Mutations in a minibinder against a bacterial SCP2 domain-containing protein

The target was an SCP2 domain-containing protein from bacteria.

Target sequence: MPVFESQAKMYEVLGTLFNLLADDATVGPKFNAEKINLQFIINDPDGEIWLLNGDPKPTVKLGDQGDKADVQMWIAGDDCHDFWLKKLNLPVALAKKKVSAKGPMAKVLALLPLLNPAYAAYPGIAKDNGLPV

Starting minibinder: ESLLEEYIFQQPDPEARRVERRFLRFLRRKPDPNEATVRRVLRRARRLRRRHPKAAEFFDEIIEMAEQQLPQ

Computed backbone of the complex, before any changes:
């Protein structure tokens, strides 16, 4: 059974997570400094989550925006859940294609340090939404 | 595939490219993500970085990715 039973459930959980990053006083400005728009493309269930740079802070958008993404990430819903629980070894997951990424390599790697607050928050968000932790 | 393989494809030095490809095969053989596996990846990446300076950019990226996934 998929961890996210529906797109709506996935958007509720991951939207909360991404808004936490966008609102973070350290993460928000550092993300904006990269001058990029990030698109997470998820399957099972299908969905897209965008993090758009801009003033006064990044904006989270759910679903296709018709925008141009500078960095794209592809991941299945179950793997996405495992990723935020830190159950994926990222170099291994990339090598095995559980996670795929496209975009300027330097920009992709610059985003990795920004994820720590999300790693810290996700288990609680997932538990509060009835997801396995 | 796309990120790591693209990086390897763009490596101009043949010996460095062979080392990077061998490491990619090593990553593909790892069974599961756990702290011991992450530390094993780091140890090998750091050793190869020292021995093959022309591959340093590739291994620096691997090291950064793996360090982000360690607890504390």
């Amino acid at each position: 059974m998929p961890v996210f039973e529906s797109q709506a459930k996935m958007y509720e959980v991951l939207g909360t997570l991404f808004n936490l990053l966008a609102d973070d006083a350290t993460v928000g400005p550092k993300f904006n400094a990269e001058k990029i728009n990030l698109q997470f493309i998820i399957n099972d269930p299908d969905g897209e989550i965008w993090l758009l740079n801009g003033d006064p802070k990044p904006t989270v958008k759910l679903g296709d925006q018709g925008d141009k993404a500078d960095v794209q990430m592809w991941i299945a819903g179950d793997d996405c859940h495992d990723f935020w629980l830190k159950k994926l070894n990222l170099p291994v997951a990339l090598a095995k294609k559980k996670v795929s990424a496209k975009g300027p390599m330097a920009k992709v790697l610059a985003l990795l340090p920004l994820l720590n607050p999300a790693y810290a928050a996700y288990p609680g968000i997932a538990k509060d939404n009835g997801l396995p932790v | 595939e796309s990120l790591l393989e693209e990086y390897i494809f763009q490596q101009p030095d043949p010996e460095a490219r062979r080392v990077e490809r061998r490491f990619l095969r090593f990553l593909r053989r790892k069974p599961d993500p756990n702290e011991a596996t992450v530390r094993r990846v780091l140890r090998r990446a750091r050793r190869l970085r020292r021995r093959h300076p022309k591959a340093a950019e590739f291994f620096d990226e691997i090291i950064e990715m793996a360090e982000q996934q360690l607890p504390q």

All structures and binding effects described here came from computation, not from experiment.

The first design carried R28→L in the binder's second helix and K30→R in the following loop. Predicted binding was weaker than for the starting design, which remained the running best. Neither sequence could be placed reliably on the target, so no contact explained the difference.

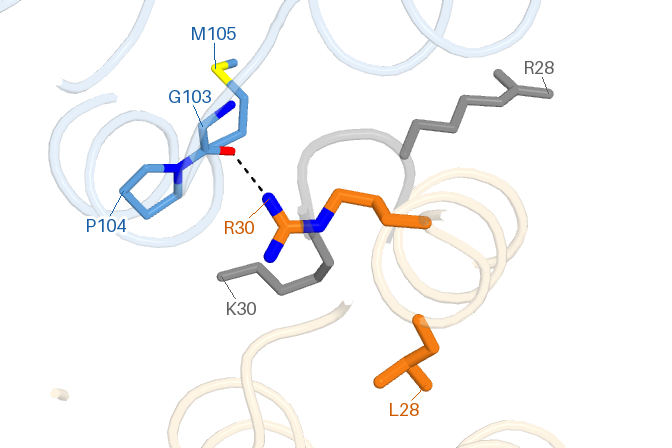
R28→L and K30→R with the old binder overlaid on the new pose, old side chains in gray, new ones in orange, and target G103, P104 and M105 in blue. Here and below, any dashes link polar atoms that lie close in one sampled model; the text follows the consensus of the predictions, so the two can differ.

L27→Y in helix 2, together with E61→N in helix 4, was predicted to diminish binding. One mutation introduced an aromatic ring and the other removed a negative charge, but where either side chain met the target was uncertain.

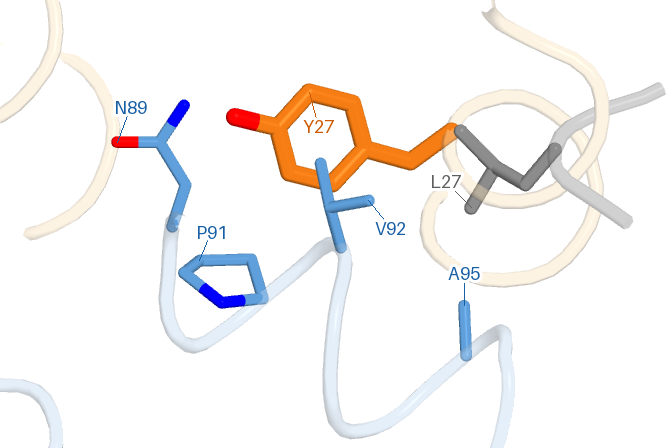
L27→Y with target N89, P91, V92 and A95.

Next came E1→Q at the N terminus and M65→F in helix 4, and predicted binding was weaker. The terminus lost an acidic group and a flexible methionine became a rigid ring. Without a trustworthy pose, the cause stayed open.

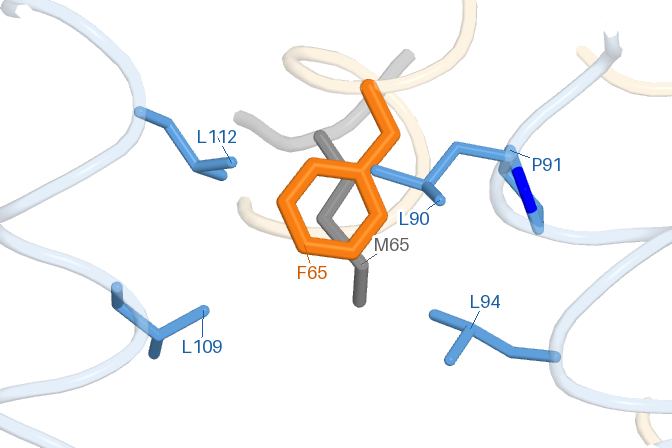
M65→F with target L90, P91, L94, L109 and L112.

Pairing I62→T in helix 4 with L70→I in the C-terminal tail also gave weaker predicted binding. Threonine made the helix less hydrophobic, while isoleucine only moved a branch point. The binder's position remained unresolved, and the starting design was kept.

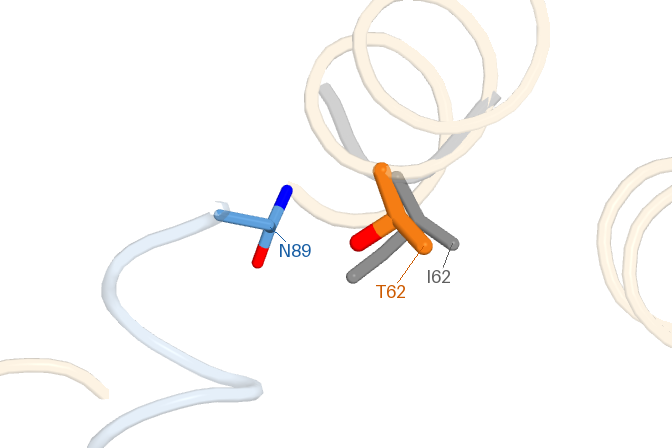
I62→T and target N89, with the old binder overlaid on the new pose.

D32→E, in the loop after helix 2, and E61→A, in helix 4, were predicted to boost binding greatly. The binder now took up a well-defined position. Its E32 formed a backbone-to-backbone hydrogen bond with target N89 and lay against target V92, A93 and K98, while its A61 met target M105 and L109. Removing a carboxylate from beside those hydrophobic residues plausibly helped, as might the longer reach of glutamate in the loop, but the two effects could not be separated. This design became the running best.

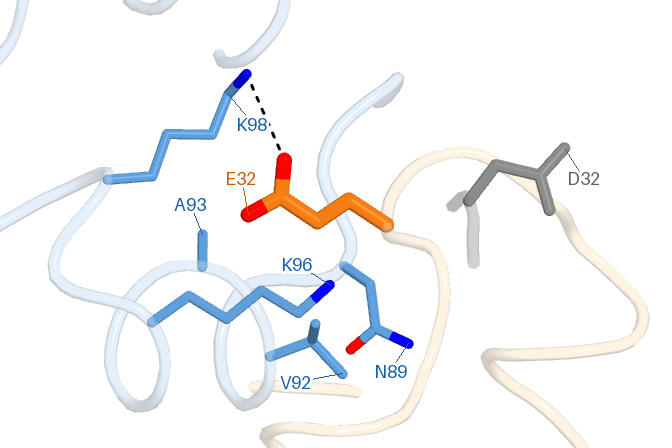
D32→E with target N89, V92, A93, K96 and K98.

On that background, L27→I in helix 2 and Q68→K in helix 4 made predicted binding far weaker, and the pose became unreliable. Binder L27 had rested on target P91, V92 and A95. Binder Q68 had contacted target L112 and Y119 and hydrogen-bonded to the L112 backbone. A β-branched residue may have fitted the first patch poorly, or a charge may have been costly in the second.

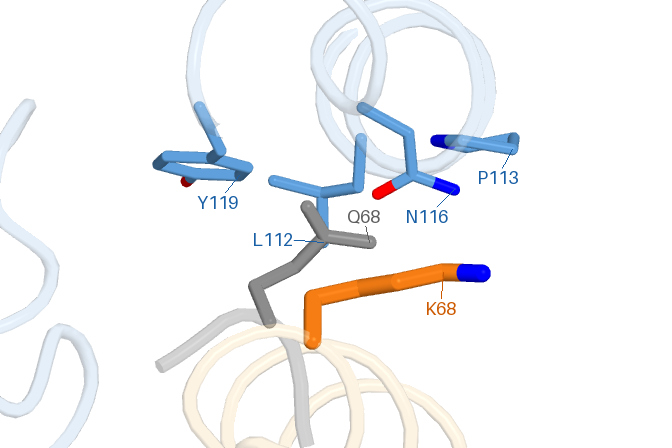
Q68→K with target L112, P113, N116 and Y119.

With E5→Q in helix 1 and L27→F in helix 2, predicted binding was again much weaker, with no dependable placement. Glutamine could not reproduce the salt bridge from binder E5 to target K97, and phenylalanine was possibly too bulky for the leucine's place against target P91, V92 and A95.

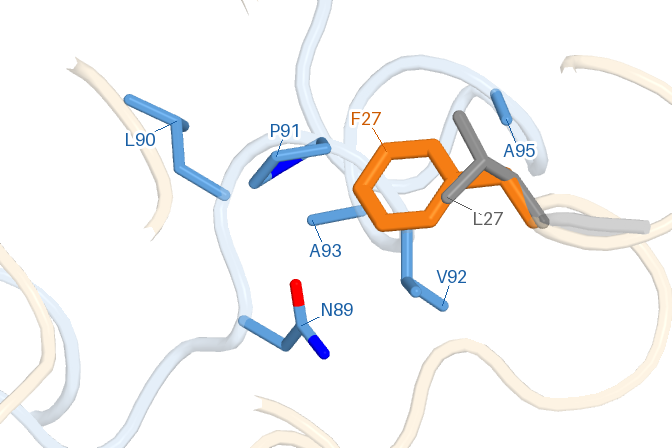
L27→F overlaid on the earlier pose, with target residues including P91, V92 and A95.

The combination of L27→M in helix 2 and M65→S in helix 4 was predicted to diminish binding sharply, and it left the pose uncertain. Binder M65 had reached across target L90, P91, L94 and M105, sharing the proline with binder L27. Serine was probably too small and polar to cover that surface, although the change at 27 could have contributed.

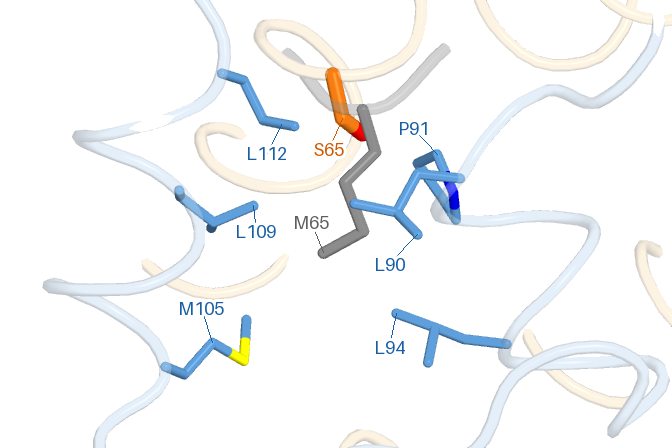
M65→S with target L90, P91, L94, M105, L109 and L112.

Another design combined E32→M in the loop with Q69→L in helix 4. Predicted binding was far weaker, and the binder shifted. Its M32 left target N89 for target A101, K102 and V108, making a backbone hydrogen bond with target G103. Binder Q69 had hydrogen-bonded to target Y119 and the target's L88 backbone, whereas the leucine simply leaned on target L112. Both polar residues may have helped fix the original orientation.

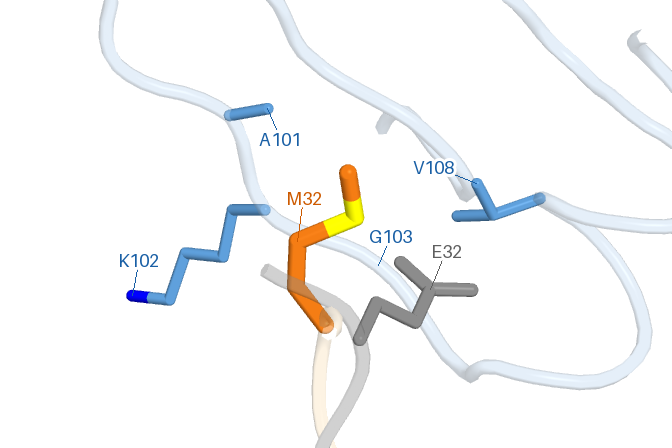
E32→M and target A101, K102, G103 and V108, with the old binder overlaid on the new pose.

E5→Y in helix 1 and P71→R in the tail gave much weaker predicted binding and an ill-defined complex. Tyrosine removed the charge that had paired with target K97. Binder P71 had only grazed target K86, but an arginine near that lysine could have been repelled.

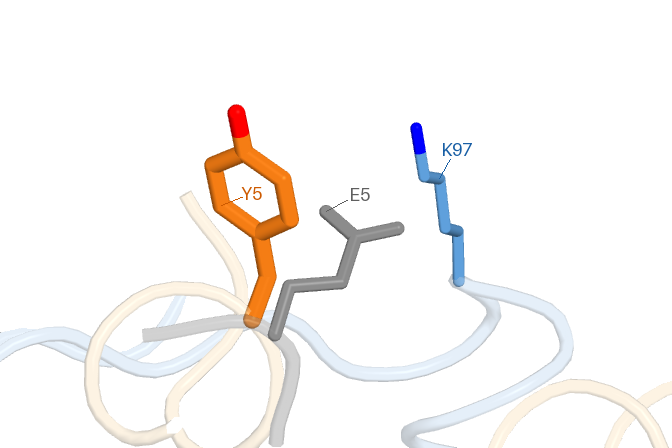
E5→Y with target K97.

Two loop prolines were then replaced, through P12→K and P33→R, and predicted binding was stronger. Binder position 12 made no lasting contact before or after. Binder P33 had merely brushed target K87, whereas R33 formed salt bridges with target D79 and D82 and lay against target L88. Reaching that acidic pair was the likeliest source of the gain, despite the nearby positive charge of target K98, though neither mutation was tested alone. Both passed into the new running best.

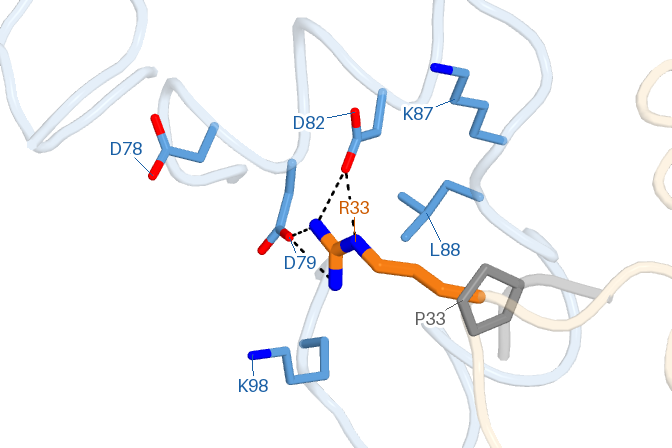
P33→R with target D78, D79, D82, K87, L88 and K98.

E5→V in helix 1 with Q68→H in helix 4 was predicted to diminish binding. Valine gave up the salt bridge to target K97. Histidine kept the hydrogen bond to the target's L112 backbone and added contact with target P113, but the hydrogen bonds to target Y119 and K86 disappeared. These polar losses apparently outweighed some added hydrophobic contact elsewhere.

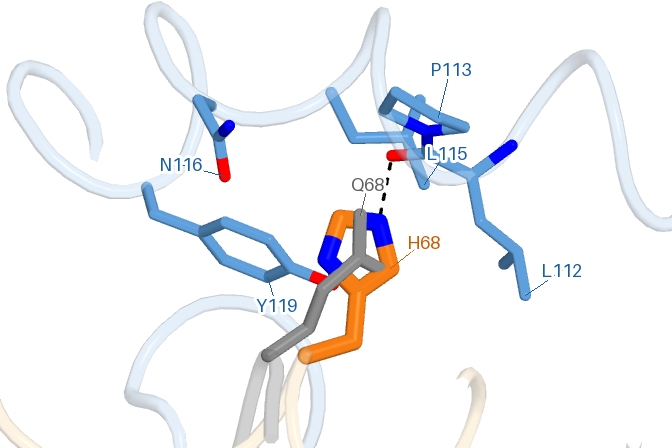
Q68→H with target L112, P113, L115, N116 and Y119.

After R28→W in helix 2 and E57→K in helix 4, predicted binding was far weaker. Binder R28 had lain against target A95 and hydrogen-bonded to its backbone, and binder E57 had touched target M105. The pose moved, and neither replacement found a steady partner. Tryptophan perhaps could not reach the backbone as the long, flexible arginine had.

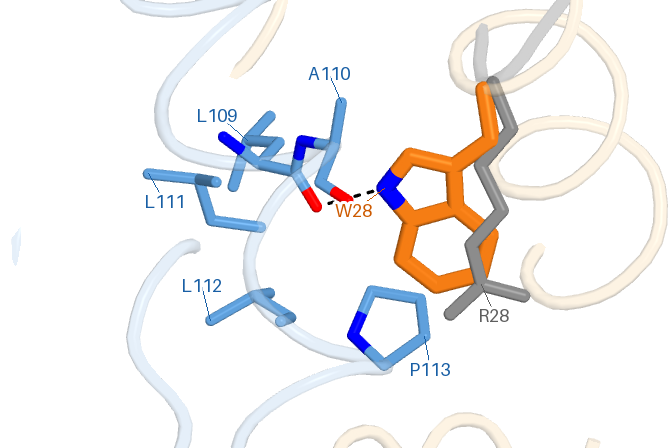
R28→W and target L109 to P113, with the old binder overlaid on the new pose.

E57→K appeared again, this time with E64→F in the same helix, and predicted binding was essentially unchanged. Binder K57 again lost target M105. Binder F64 extended the glutamate's contact with target L112 to target L109 and P113, but binder Q68 lost its hydrogen bonds to target L112 and Y119, so gains and losses may have cancelled. The result suggested, without proving, that R28→W had been the more damaging mutation in the previous design. The running best stayed as it was.

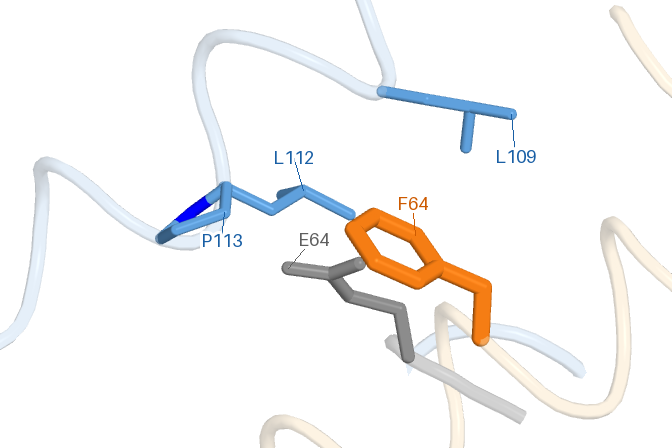
E64→F with target L109, L112 and P113.

L3→F in helix 1 and N34→G in the loop before helix 3 were predicted to boost binding. Binder L3 had contacted target A101 and V108; the phenylalanine kept both and also reached target L94 and M105, apparently filling this hydrophobic patch more fully. Binder G34 only skimmed target K87, where asparagine had made no steady contact, but its flexibility could also have helped. The salt bridge from binder E5 to target K97 vanished, so it was evidently dispensable here. This design took over as the running best.

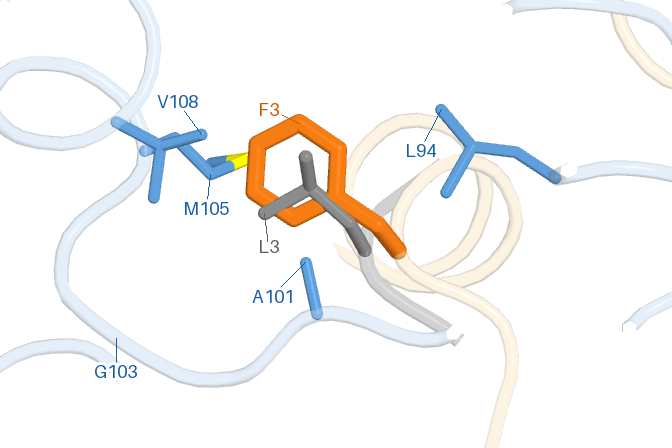
L3→F with target L94, A101, G103, M105 and V108.

For E1→W at the N terminus and L27→V in helix 2, predicted binding was weaker. Binder position 1 stayed at the fringe of target K97. Valine hardly reached target P91, V92 and A95, on which leucine had sat firmly, making the shorter side chain the more probable cause.

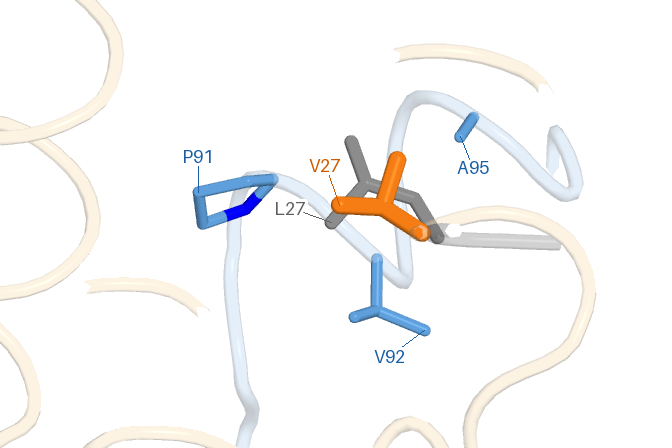
L27→V with target P91, V92 and A95.

R28→Y in helix 2 and P31→M in the adjoining loop were predicted to diminish binding severely, and the binder could no longer be placed with confidence. An aromatic ring again replaced the arginine that had bonded to the target's A95 backbone. Binder P31 had made only glancing contact with target N89, V92 and K96, but its rigidity may have shaped the loop.

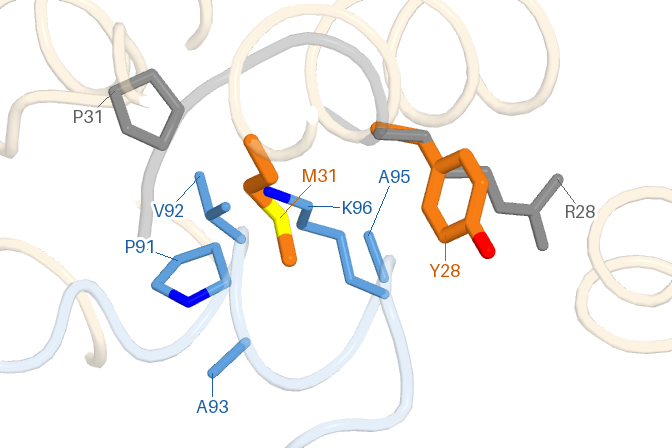
P31→M and R28→Y overlaid on the earlier pose, with target P91, V92, A93, A95 and K96.

Two charge reversals, E1→K at the terminus and E32→R in the loop, left predicted binding about the same. Binder K1 remained peripheral. Binder R32 kept the backbone hydrogen bond with target N89 and the contacts with target L88, V92, A93 and K98, while trading a salt bridge with target K96 for one with target D79. A long side chain with either charge therefore seemed acceptable there. Neither mutation was carried forward.

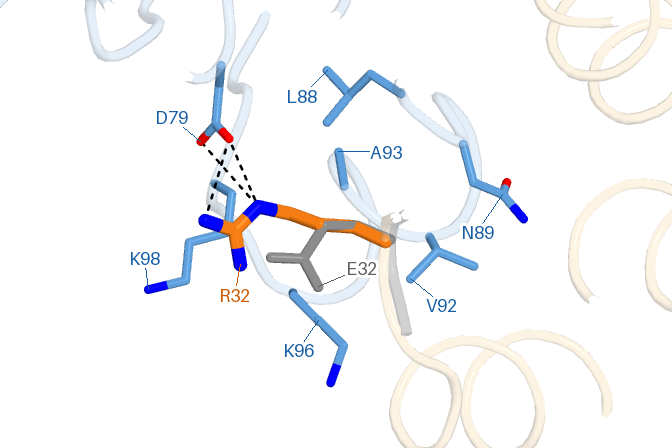
E32→R with target D79, L88, N89, V92, A93, K96 and K98.

With L4→Q in helix 1 and Q69→H in helix 4, predicted binding was far weaker. Binder position 4 lost its hydrophobic contact with target L94 and A95. Binder H69 still touched target K86 and bonded to the target's L88 backbone, but lost the hydrogen bond to target Y119 and the packing against target F83 and L88. Either mutation could have accounted for the drop.

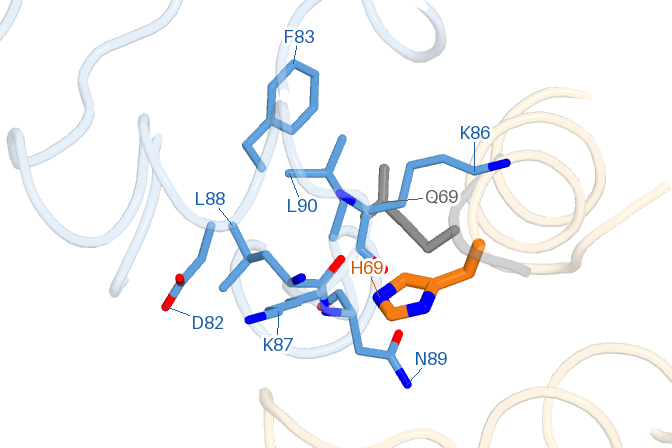
Q69→H with target residues including F83, K86 and L88.

The best design overall carried L3→F, P12→K, D32→E, P33→R, N34→G and E61→A, and its predicted binding was far stronger than that of the starting design.

Final sequence: ESFLEEYIFQQKDPEARRVERRFLRFLRRKPERGEATVRRVLRRARRLRRRHPKAAEFFDAIIEMAEQQLPQ

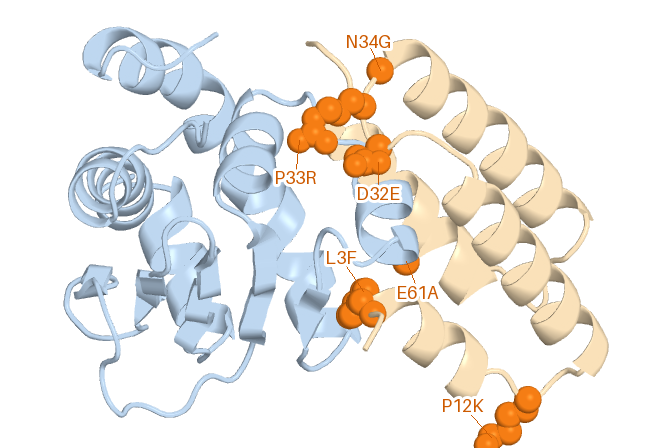
The whole final complex, with the target in pale blue, the binder in pale orange and side chains that differ from the start as orange spheres.

The predictions favored a binder that covered the target's hydrophobic helices with well-fitted nonpolar side chains. Binder F3 and L4 together covered target L94, A95, A101, M105 and V108, while binder M65 spanned target L90, P91, L94 and L109, with a small, uncharged A61 beside it. Binder position 27, against target P91, V92 and A95, appeared to need leucine: every design with tyrosine, isoleucine, phenylalanine, methionine or valine there fared worse, although each carried a second mutation.

Around that core, the predictions favored specific polar partners: binder R28 for the target's A95 backbone, binder R33 for target D79 and D82, and glutamines at binder 68 and 69 for target Y119 and the backbones of target L112 and L88. Binder position 32 suited a long, charged residue whose backbone paired with target N89. With the caution that all mutations came in pairs, the choices to avoid were aromatics at binder 28, polar residues at 4, a small polar residue at 65, and replacements for L27, Q68 or Q69.